The target was transcription and mRNA export factor SUS1, from Dipodascaceae.

Target sequence: MSSVEEIKVQVHEKLVETGEYDSLQAQLRLKLVESGWFDNVNRLALDKLSTEENPQFDLIAQSLEDQALSLVPDSVKIEMLQKIRKFLDNWTADNSN

Starting minibinder: MKKKKKKKKKESKRYKKLKKELQKLMDKVVREILDLLFEVVAAFPDGTLEDYKVLIEDYFKKR

This is the structural model for those sequences.
């Protein structure tokens, strides 16, 4: 009775199959850059770099993962939610034929 | 101009390395955000945007 999990798998497979997942990734990446998110993450990384005598860049980036997720603007998340909802609405409408 | 070329080249090399790692971080964040948003919508297909906002906020509280 885990219909939610089955729907998630079917939706994800359809998004990948149609190329929409790649399209949404590109759109979100652009929105993050345009919002100033990447500049903020760069600033945070440079601050951490300045406190390390022997910096390891991959570990610095890794240490920022949770903060970087939290820094994504709500407006960007809402815009992407609306795109996903629109895709799902169109997908269910197509399947009803 | 040339007197700073050696120092600027060293800083540019470090910046390029850091930028590569931050681009990998961005790609990971993009994937994680999209997967979260899909999960929220799939779990609650009749939800309003306010319902989704609450679920997303709860997700970030757990991290």
């Amino acid at each position: 009775m885990s219909s939610v999990e089955e729907i998630k798998v079917q939706v994800h497979e359809k998004l990948v199959e149609t190329g929409e997942y790649d399209s949404l990734q590109a759109q979100l990446r652009l929105k993050l850059v345009e919002s100033g998110w990447f500049d903020n993450v760069n600033r945070l990384a440079l601050d951490k770099l300045s406190t390390e005598e022997n910096p390891q860049f991959d570990l610095i980036a890794q240490s920022l993962e949770d903060q970087a997720l939290s820094l994504v603007p709500d407006s960007v998340k809402i815009e992407m939610l609306q795109k996903i909802r629109k895709f799902l609405d169109n997908w269910t409408a197509d399947n009803s034929n | 101009m040339k007197k700073k070329k050696k120092k600027k080249k060293k800083e540019s090399k470090r910046y390029k390395k850091l930028k590569k790692e931050l681009q990998k971080l961005m790609d990971k964040v993009v994937r994680e955000i999209l997967d979260l948003l899909f999960e929220v919508v799939a779990a609650f297909p009749d939800g309003t945007l306010e319902d989704y906002k609450v679920l997303i906020e709860d997700y970030f509280k757990k991290r």

All structures and binding effects described here were model predictions, and experiments might show something different.

The first candidate put lysine in place of the binder's Leu37, which lay against target Met80, Leu81 and Ile84, and serine in place of Ala42, beside target Lys8. It was predicted to destabilize the complex greatly, so the starting design remained the parent sequence, the best so far. Ser42 still touched Lys8, while Lys37 traded Met80 for Lys77. A charge in this hydrophobic patch was probably costly.

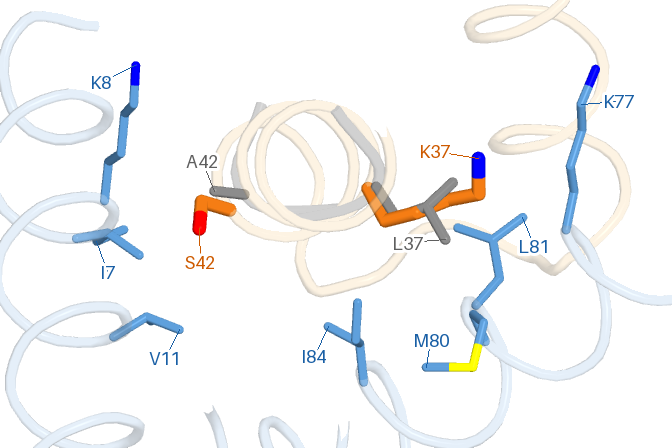
Substitutions at binder positions 37 and 42 (old side chains gray, new orange) with target Lys8, Lys77, Met80, Leu81 and Ile84 (blue). The close-ups each come from a single predicted structure, whose polar contacts are dashed; some don't hold up in repeat predictions, and the text doesn't count them.

Next came arginine in place of Tyr15, which grazed target Asn42, and glutamine in place of Arg63, which paired with target Asp66 and touched Leu69. Predicted stability was essentially unchanged, and neither was kept. Arg15 reached target Leu46, while Gln63 found no lasting partner. The terminal salt bridge seemed dispensable, unless new contacts compensated.

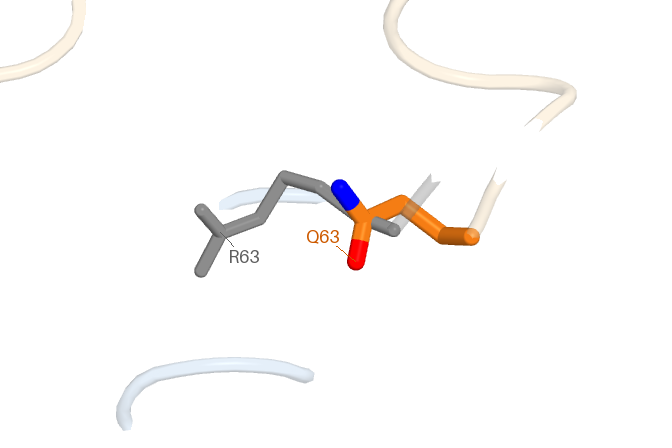
Glutamine in place of Arg63, with the old binder overlaid on the new pose and no target residue near enough to draw.

Glutamine was tried in place of Met26, which contacted target Arg29, Trp37 and Phe38, with phenylalanine in place of Val29, which met target Trp37, Ala68 and Leu69. The pair was predicted to destabilize the complex and was dropped. Gln26 hydrogen-bonded to target Asn42 but left Trp37, and Phe29 spread toward target Val41, Ala61 and Leu64. Lost hydrophobic cover or the bulky ring could have been responsible.

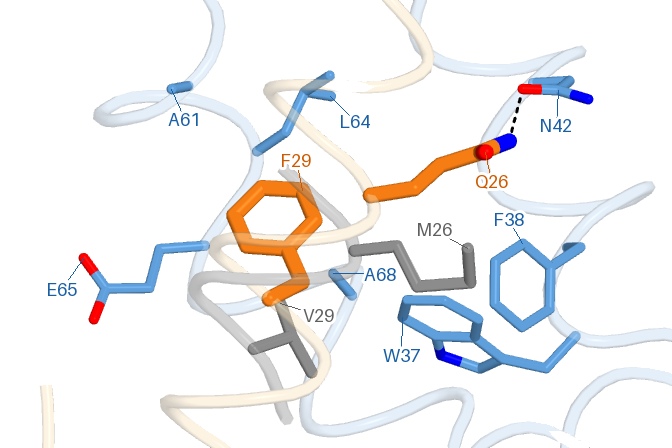
Gln26 and Phe29 with target Trp37, Phe38, Asn42, Ala61, Leu64 and Ala68.

Another candidate had phenylalanine in place of both Leu22 and Met26, which flanked target Phe38, proline in place of Ala43, near target Val4, and arginine in place of Tyr52, which touched target Leu81 and hydrogen-bonded to Arg85. The set was predicted to destabilize the complex severely and was discarded. No reliable binding arrangement emerged, so crowding by the rings or helix distortion by proline remained guesses.

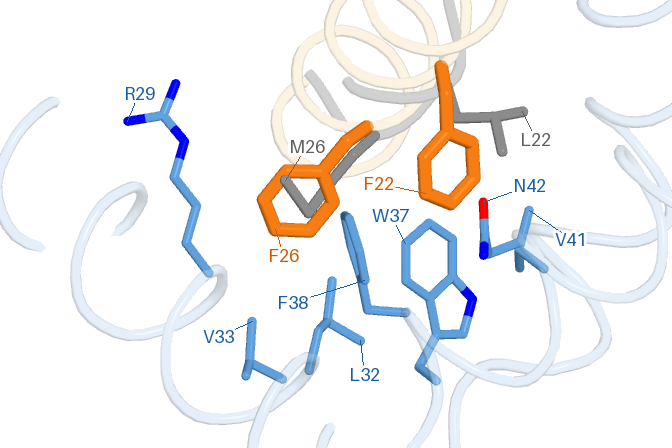
Phenylalanines at binder positions 22 and 26 with target Arg29, Trp37, Phe38, Val41 and Asn42.

Isoleucine went in place of Leu37, on target Met80, Leu81 and Ile84, and leucine in place of Val41, on target Ile84 and Leu88. These substitutions were predicted to stabilize the complex, and both entered the parent sequence. Ile37 retained the same partners, while Leu41 exchanged Leu88 for Leu81 and Arg85. The reshaped aliphatic pair probably fitted this target helix more closely.

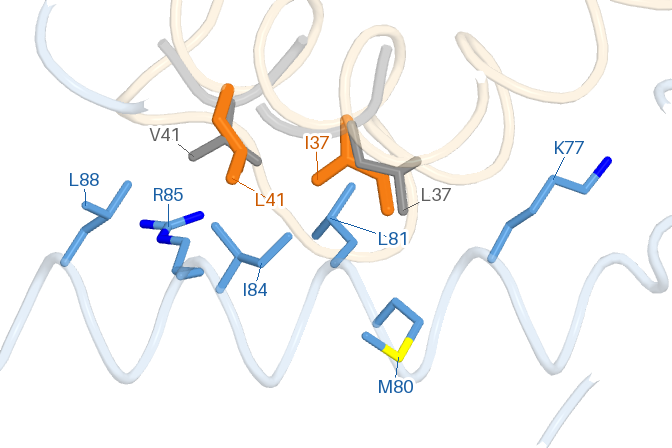
Ile37 and Leu41 with target Met80, Leu81, Ile84, Arg85 and Leu88.

The binder's Phe38 sat among target Lys8, Val11, His12, Leu15, Tyr21 and Ile84, and its Asp46 brushed target Arg85. Methionine in place of Phe38 and glycine in place of Asp46 left predicted stability about level, and the parent sequence stood. Gly46 had no persistent contact, and Met38 held only Val11, His12 and Leu15, suggesting that this site did not require a ring.

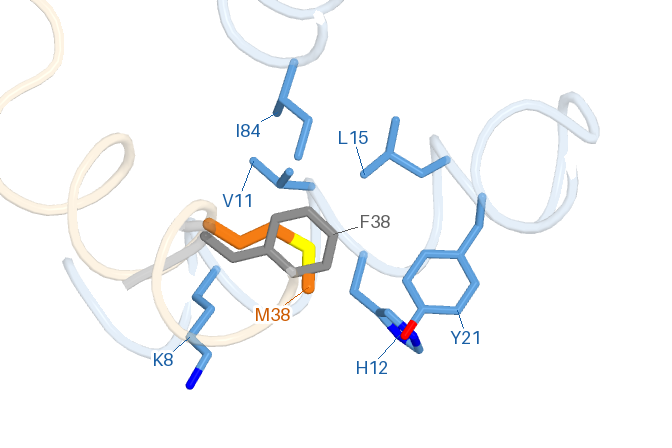
Methionine in place of Phe38, with target Val11, His12, Leu15 and Tyr21.

Arginine in place of Asp27, the salt-bridge partner of target Arg29, was combined with lysine in place of Leu49, which rested on target Ile78 and Gln82. The combination was predicted to destabilize the complex and was not adopted. Lys49 lost Ile78, and Arg27 brought positive charge beside Arg29, plausibly turning attraction into repulsion.

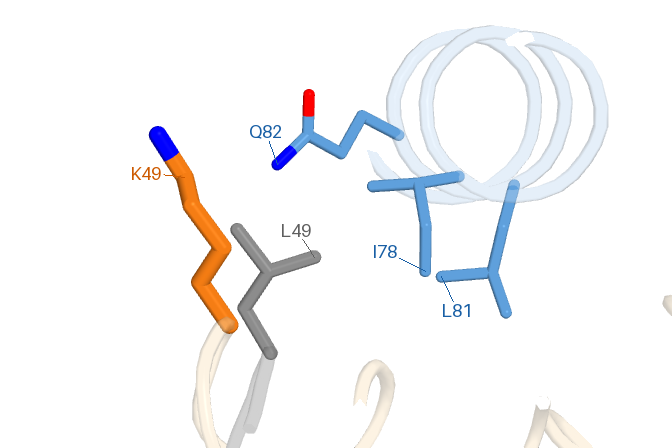
Lysine in place of the binder's Leu49, with target Ile78, Leu81 and Gln82.

The next candidate placed methionine in place of Leu18, on target Ala45, Leu46 and Phe57, and isoleucine in place of Val29, on target Trp37, Ala68 and Leu69. It also had phenylalanine in place of Lys19, which skimmed target Phe38, and proline in place of Arg31, which skimmed target Tyr21 and Gln25. Together they were predicted to stabilize the complex, and all were carried forward. Met18 left Leu46 but reached target Leu49, Ile60 and Ala61, Phe19 settled against Phe38, and Ile29 kept Trp37 and Leu69. Broader hydrophobic packing may have helped. Pro31 remained peripheral, and its contacts did not explain why a mid-helix proline was tolerated.

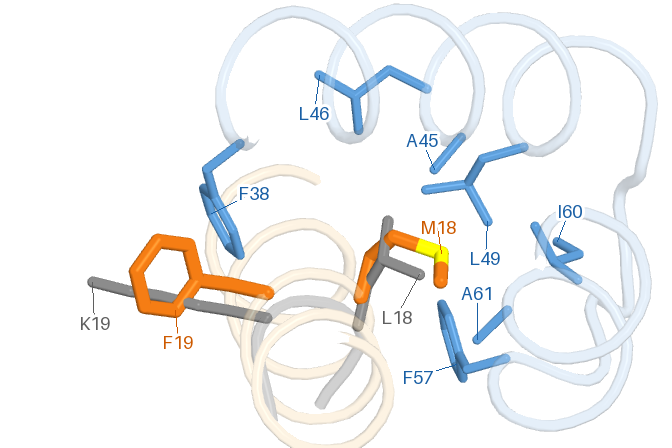
Met18 and Phe19 with target Phe38, Ala45, Leu49, Phe57, Ile60 and Ala61.

Methionine in place of Phe19, on target Phe38, came with lysine in place of Glu21, by target Phe57 and Asp58. Alongside were phenylalanine in place of Leu41, on target Leu81, Ile84 and Arg85, and arginine in place of Lys53, on target Ile78. This candidate was predicted to destabilize the complex sharply and was set aside. Yet Met19 added target Asn42, Lys21 paired with Asp58, Phe41 added target Leu88, and Arg53 kept Ile78. These contacts offered no explanation, although the ring might have been too large.

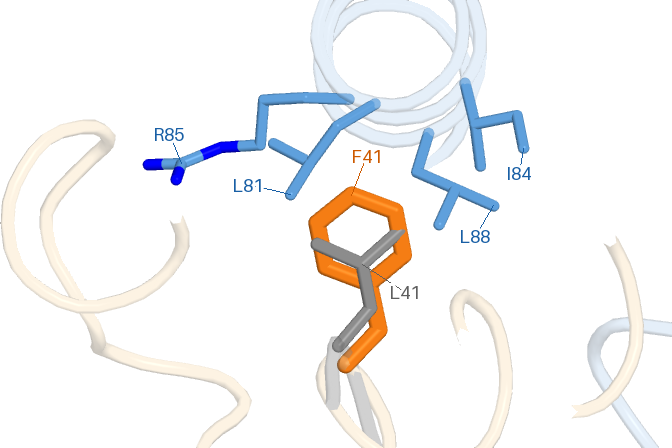
Phenylalanine in place of Leu41, with target Leu81, Ile84, Arg85 and Leu88.

Alanine was tested in place of Arg14, which hydrogen-bonded to the target backbone at Leu49 and Glu52, and glutamate in place of Leu34, on target Tyr21, Leu24, Gln25 and Leu28. Serine in place of Phe38, around target Val11 and Leu15, and proline in place of Lys53, on target Ile78, accompanied them. The changes were predicted to destabilize the complex heavily, and none was retained. Ala14 lost the hydrogen bonds, Pro53 kept its contact, Glu34 left the target leucines, and Ser38 scarcely reached its neighbours. Polar groups at 34 and 38 probably left hydrophobic surface poorly covered.

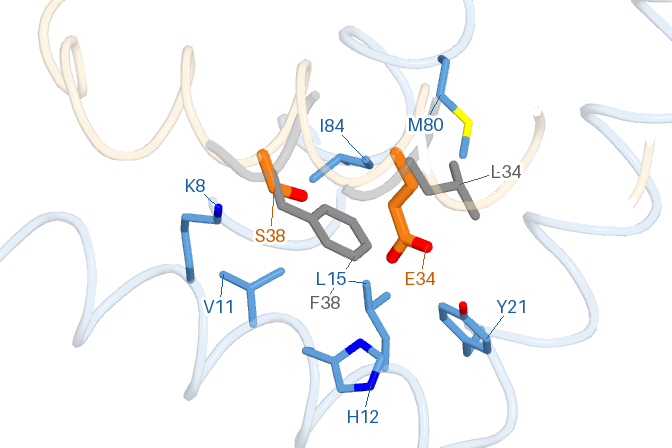
Glu34 and Ser38 with target Val11, Leu15, Tyr21, Met80 and Ile84.

Leucine in place of Asp27, paired with target Arg29, was joined by phenylalanine in place of Leu41, on target Leu81, Ile84 and Arg85. They were predicted to destabilize the complex markedly, leaving the parent sequence intact. Leu27 forfeited the salt bridge, and Phe41 again reached target Leu88. Each echoed an earlier setback, making both suspects without isolating either.

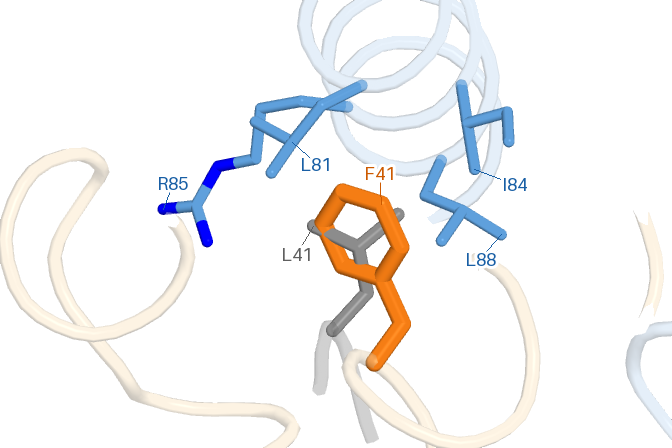
Phenylalanine at binder position 41 with target Leu81, Ile84, Arg85 and Leu88.

A further candidate carried leucine in place of both Lys28 and Asp35, which formed salt bridges with target Glu65 and Lys8, respectively. It added phenylalanine in place of Tyr52, hydrogen-bonded to target Arg85, and arginine in place of Ile56, on target Lys77. It was predicted to destabilize the complex strongly and went no further. The salt bridges and hydrogen bond disappeared, and Arg56 faced the like charge of Lys77. These penalties may have accumulated.

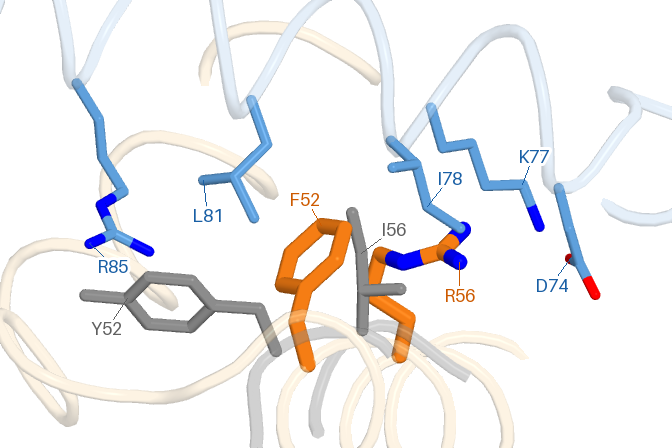
Phe52 and Arg56 with target Asp74, Lys77, Leu81 and Arg85.

Serine was then put in place of Asp35, paired with target Lys8, and isoleucine in place of Phe38, in the site around target Val11, Leu15 and Tyr21. The pair was predicted to stabilize the complex and became part of the parent sequence. Ser35 hydrogen-bonded to Lys8, and Ile38 contacted just Lys8, Val11 and Leu15. The smaller hydrophobe perhaps let the helix seat better, as Ile37 gained target Lys77, though serine's share was unknown.

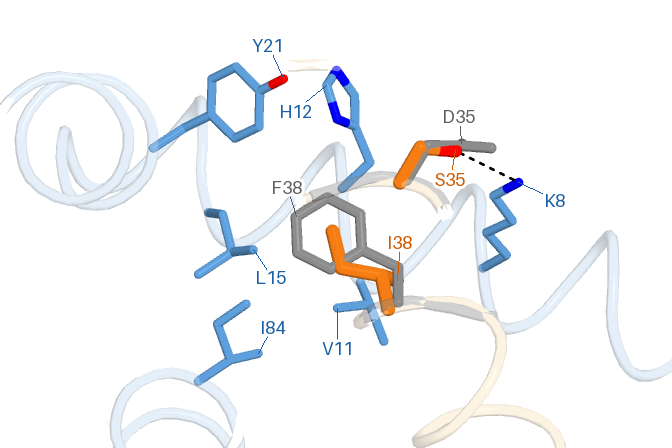
Ser35 and Ile38 with target Lys8, Val11, His12 and Leu15.

Asparagine in place of Leu22, among target Phe38, Val41, Asn42, Ala45 and Ala61, was paired with isoleucine in place of Val30, on target Gln25, Leu28 and Arg29. The predicted effect was roughly neutral, so neither was taken up. Asn22 lost the alanines but hydrogen-bonded to Asn42, and Ile30 gained target Leu32, possibly balancing that loss.

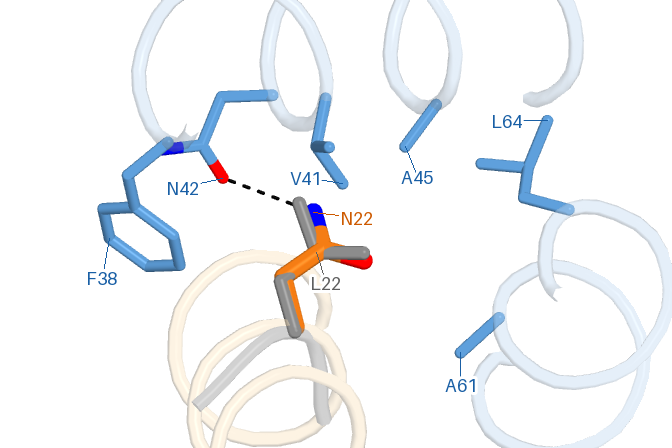
Asparagine in place of Leu22, with target Phe38, Val41, Asn42, Ala45 and Ala61.

Isoleucine in place of Arg14, which bonded to the target backbone and touched Leu49, Pro55 and Phe57, came with valine in place of Ala42, by target Ile7 and Lys8. Predicted stability hardly moved, and the parent sequence stayed. Ile14 kept Leu49 and Phe57 without the hydrogen bonds, while Val42 traded Lys8 for target Val4. Hydrophobic contact apparently could suffice at 14.

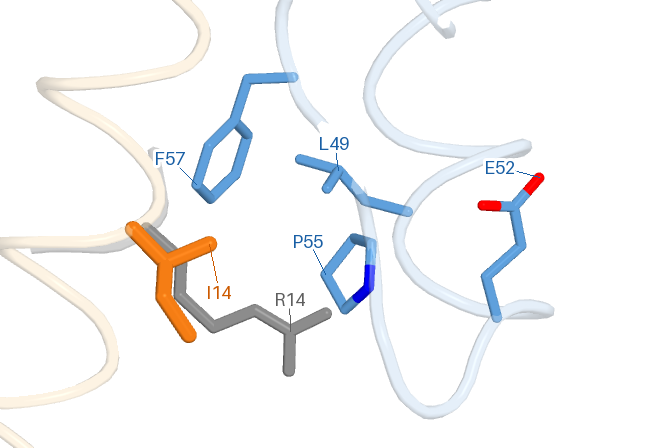
Isoleucine in place of Arg14, with target Leu49, Glu52, Pro55 and Phe57.

Isoleucine in place of Arg14, at that same target site, was also combined with valine in place of Ile56, on target Lys77 and Leu81. The complex was predicted to be about as stable as before, and neither was kept. Ile14 again held Leu49 and Phe57, and Val56 lost Leu81, suggesting some latitude at both positions.

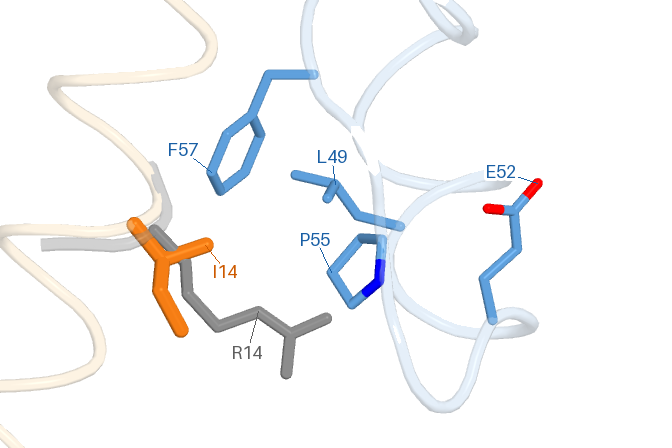
Isoleucine at binder position 14 with target Leu49, Glu52, Pro55 and Phe57.

The best design carried Met18, Phe19, Ile29, Pro31, Ser35, Ile37, Ile38 and Leu41. It was predicted to form a far more stable complex than the starting design, with a confidently modelled interface.

Final sequence: MKKKKKKKKKESKRYKKMFKELQKLMDKIVPEILSLIIEVLAAFPDGTLEDYKVLIEDYFKKR

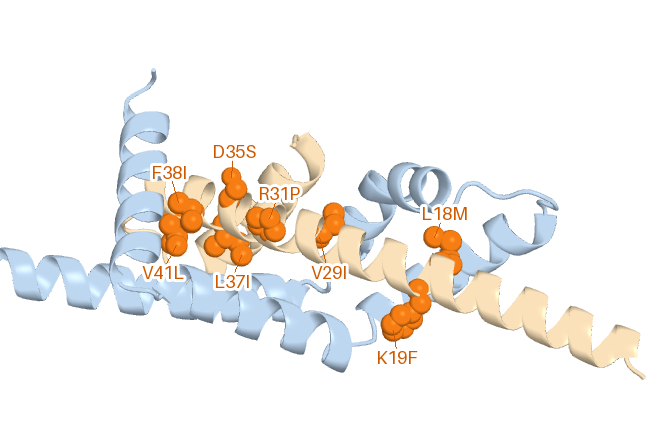
The whole final complex, with the target pale blue, the binder pale orange and substituted side chains as orange spheres.

Overall, the predictions favored a long hydrophobic face on the binder's first helix, though substitutions were always judged in groups. Methionine at 18 and phenylalanine at 19 covered target Phe57 and Phe38, respectively, and methionine at 26 covered target Trp37. Medium aliphatic residues suited 29, 30, 33 and 34, facing target Leu24, Leu28 and Leu69. They also suited 38, against target Val11 and Leu15, and 37 and 41, against target Leu81 and Ile84.

Around this face, the favored designs kept Asp27 opposite target Arg29, Lys28 opposite target Glu65, a polar residue at 35 for target Lys8, and Tyr52 bonded to target Arg85. Positions 14, 22 and 63 were more forgiving. The predictions argued against phenylalanine at 29 or 41, charged or small polar residues at 34, 37 and 38, and positive charge at 27 or 56, beside target Arg29 and Lys77.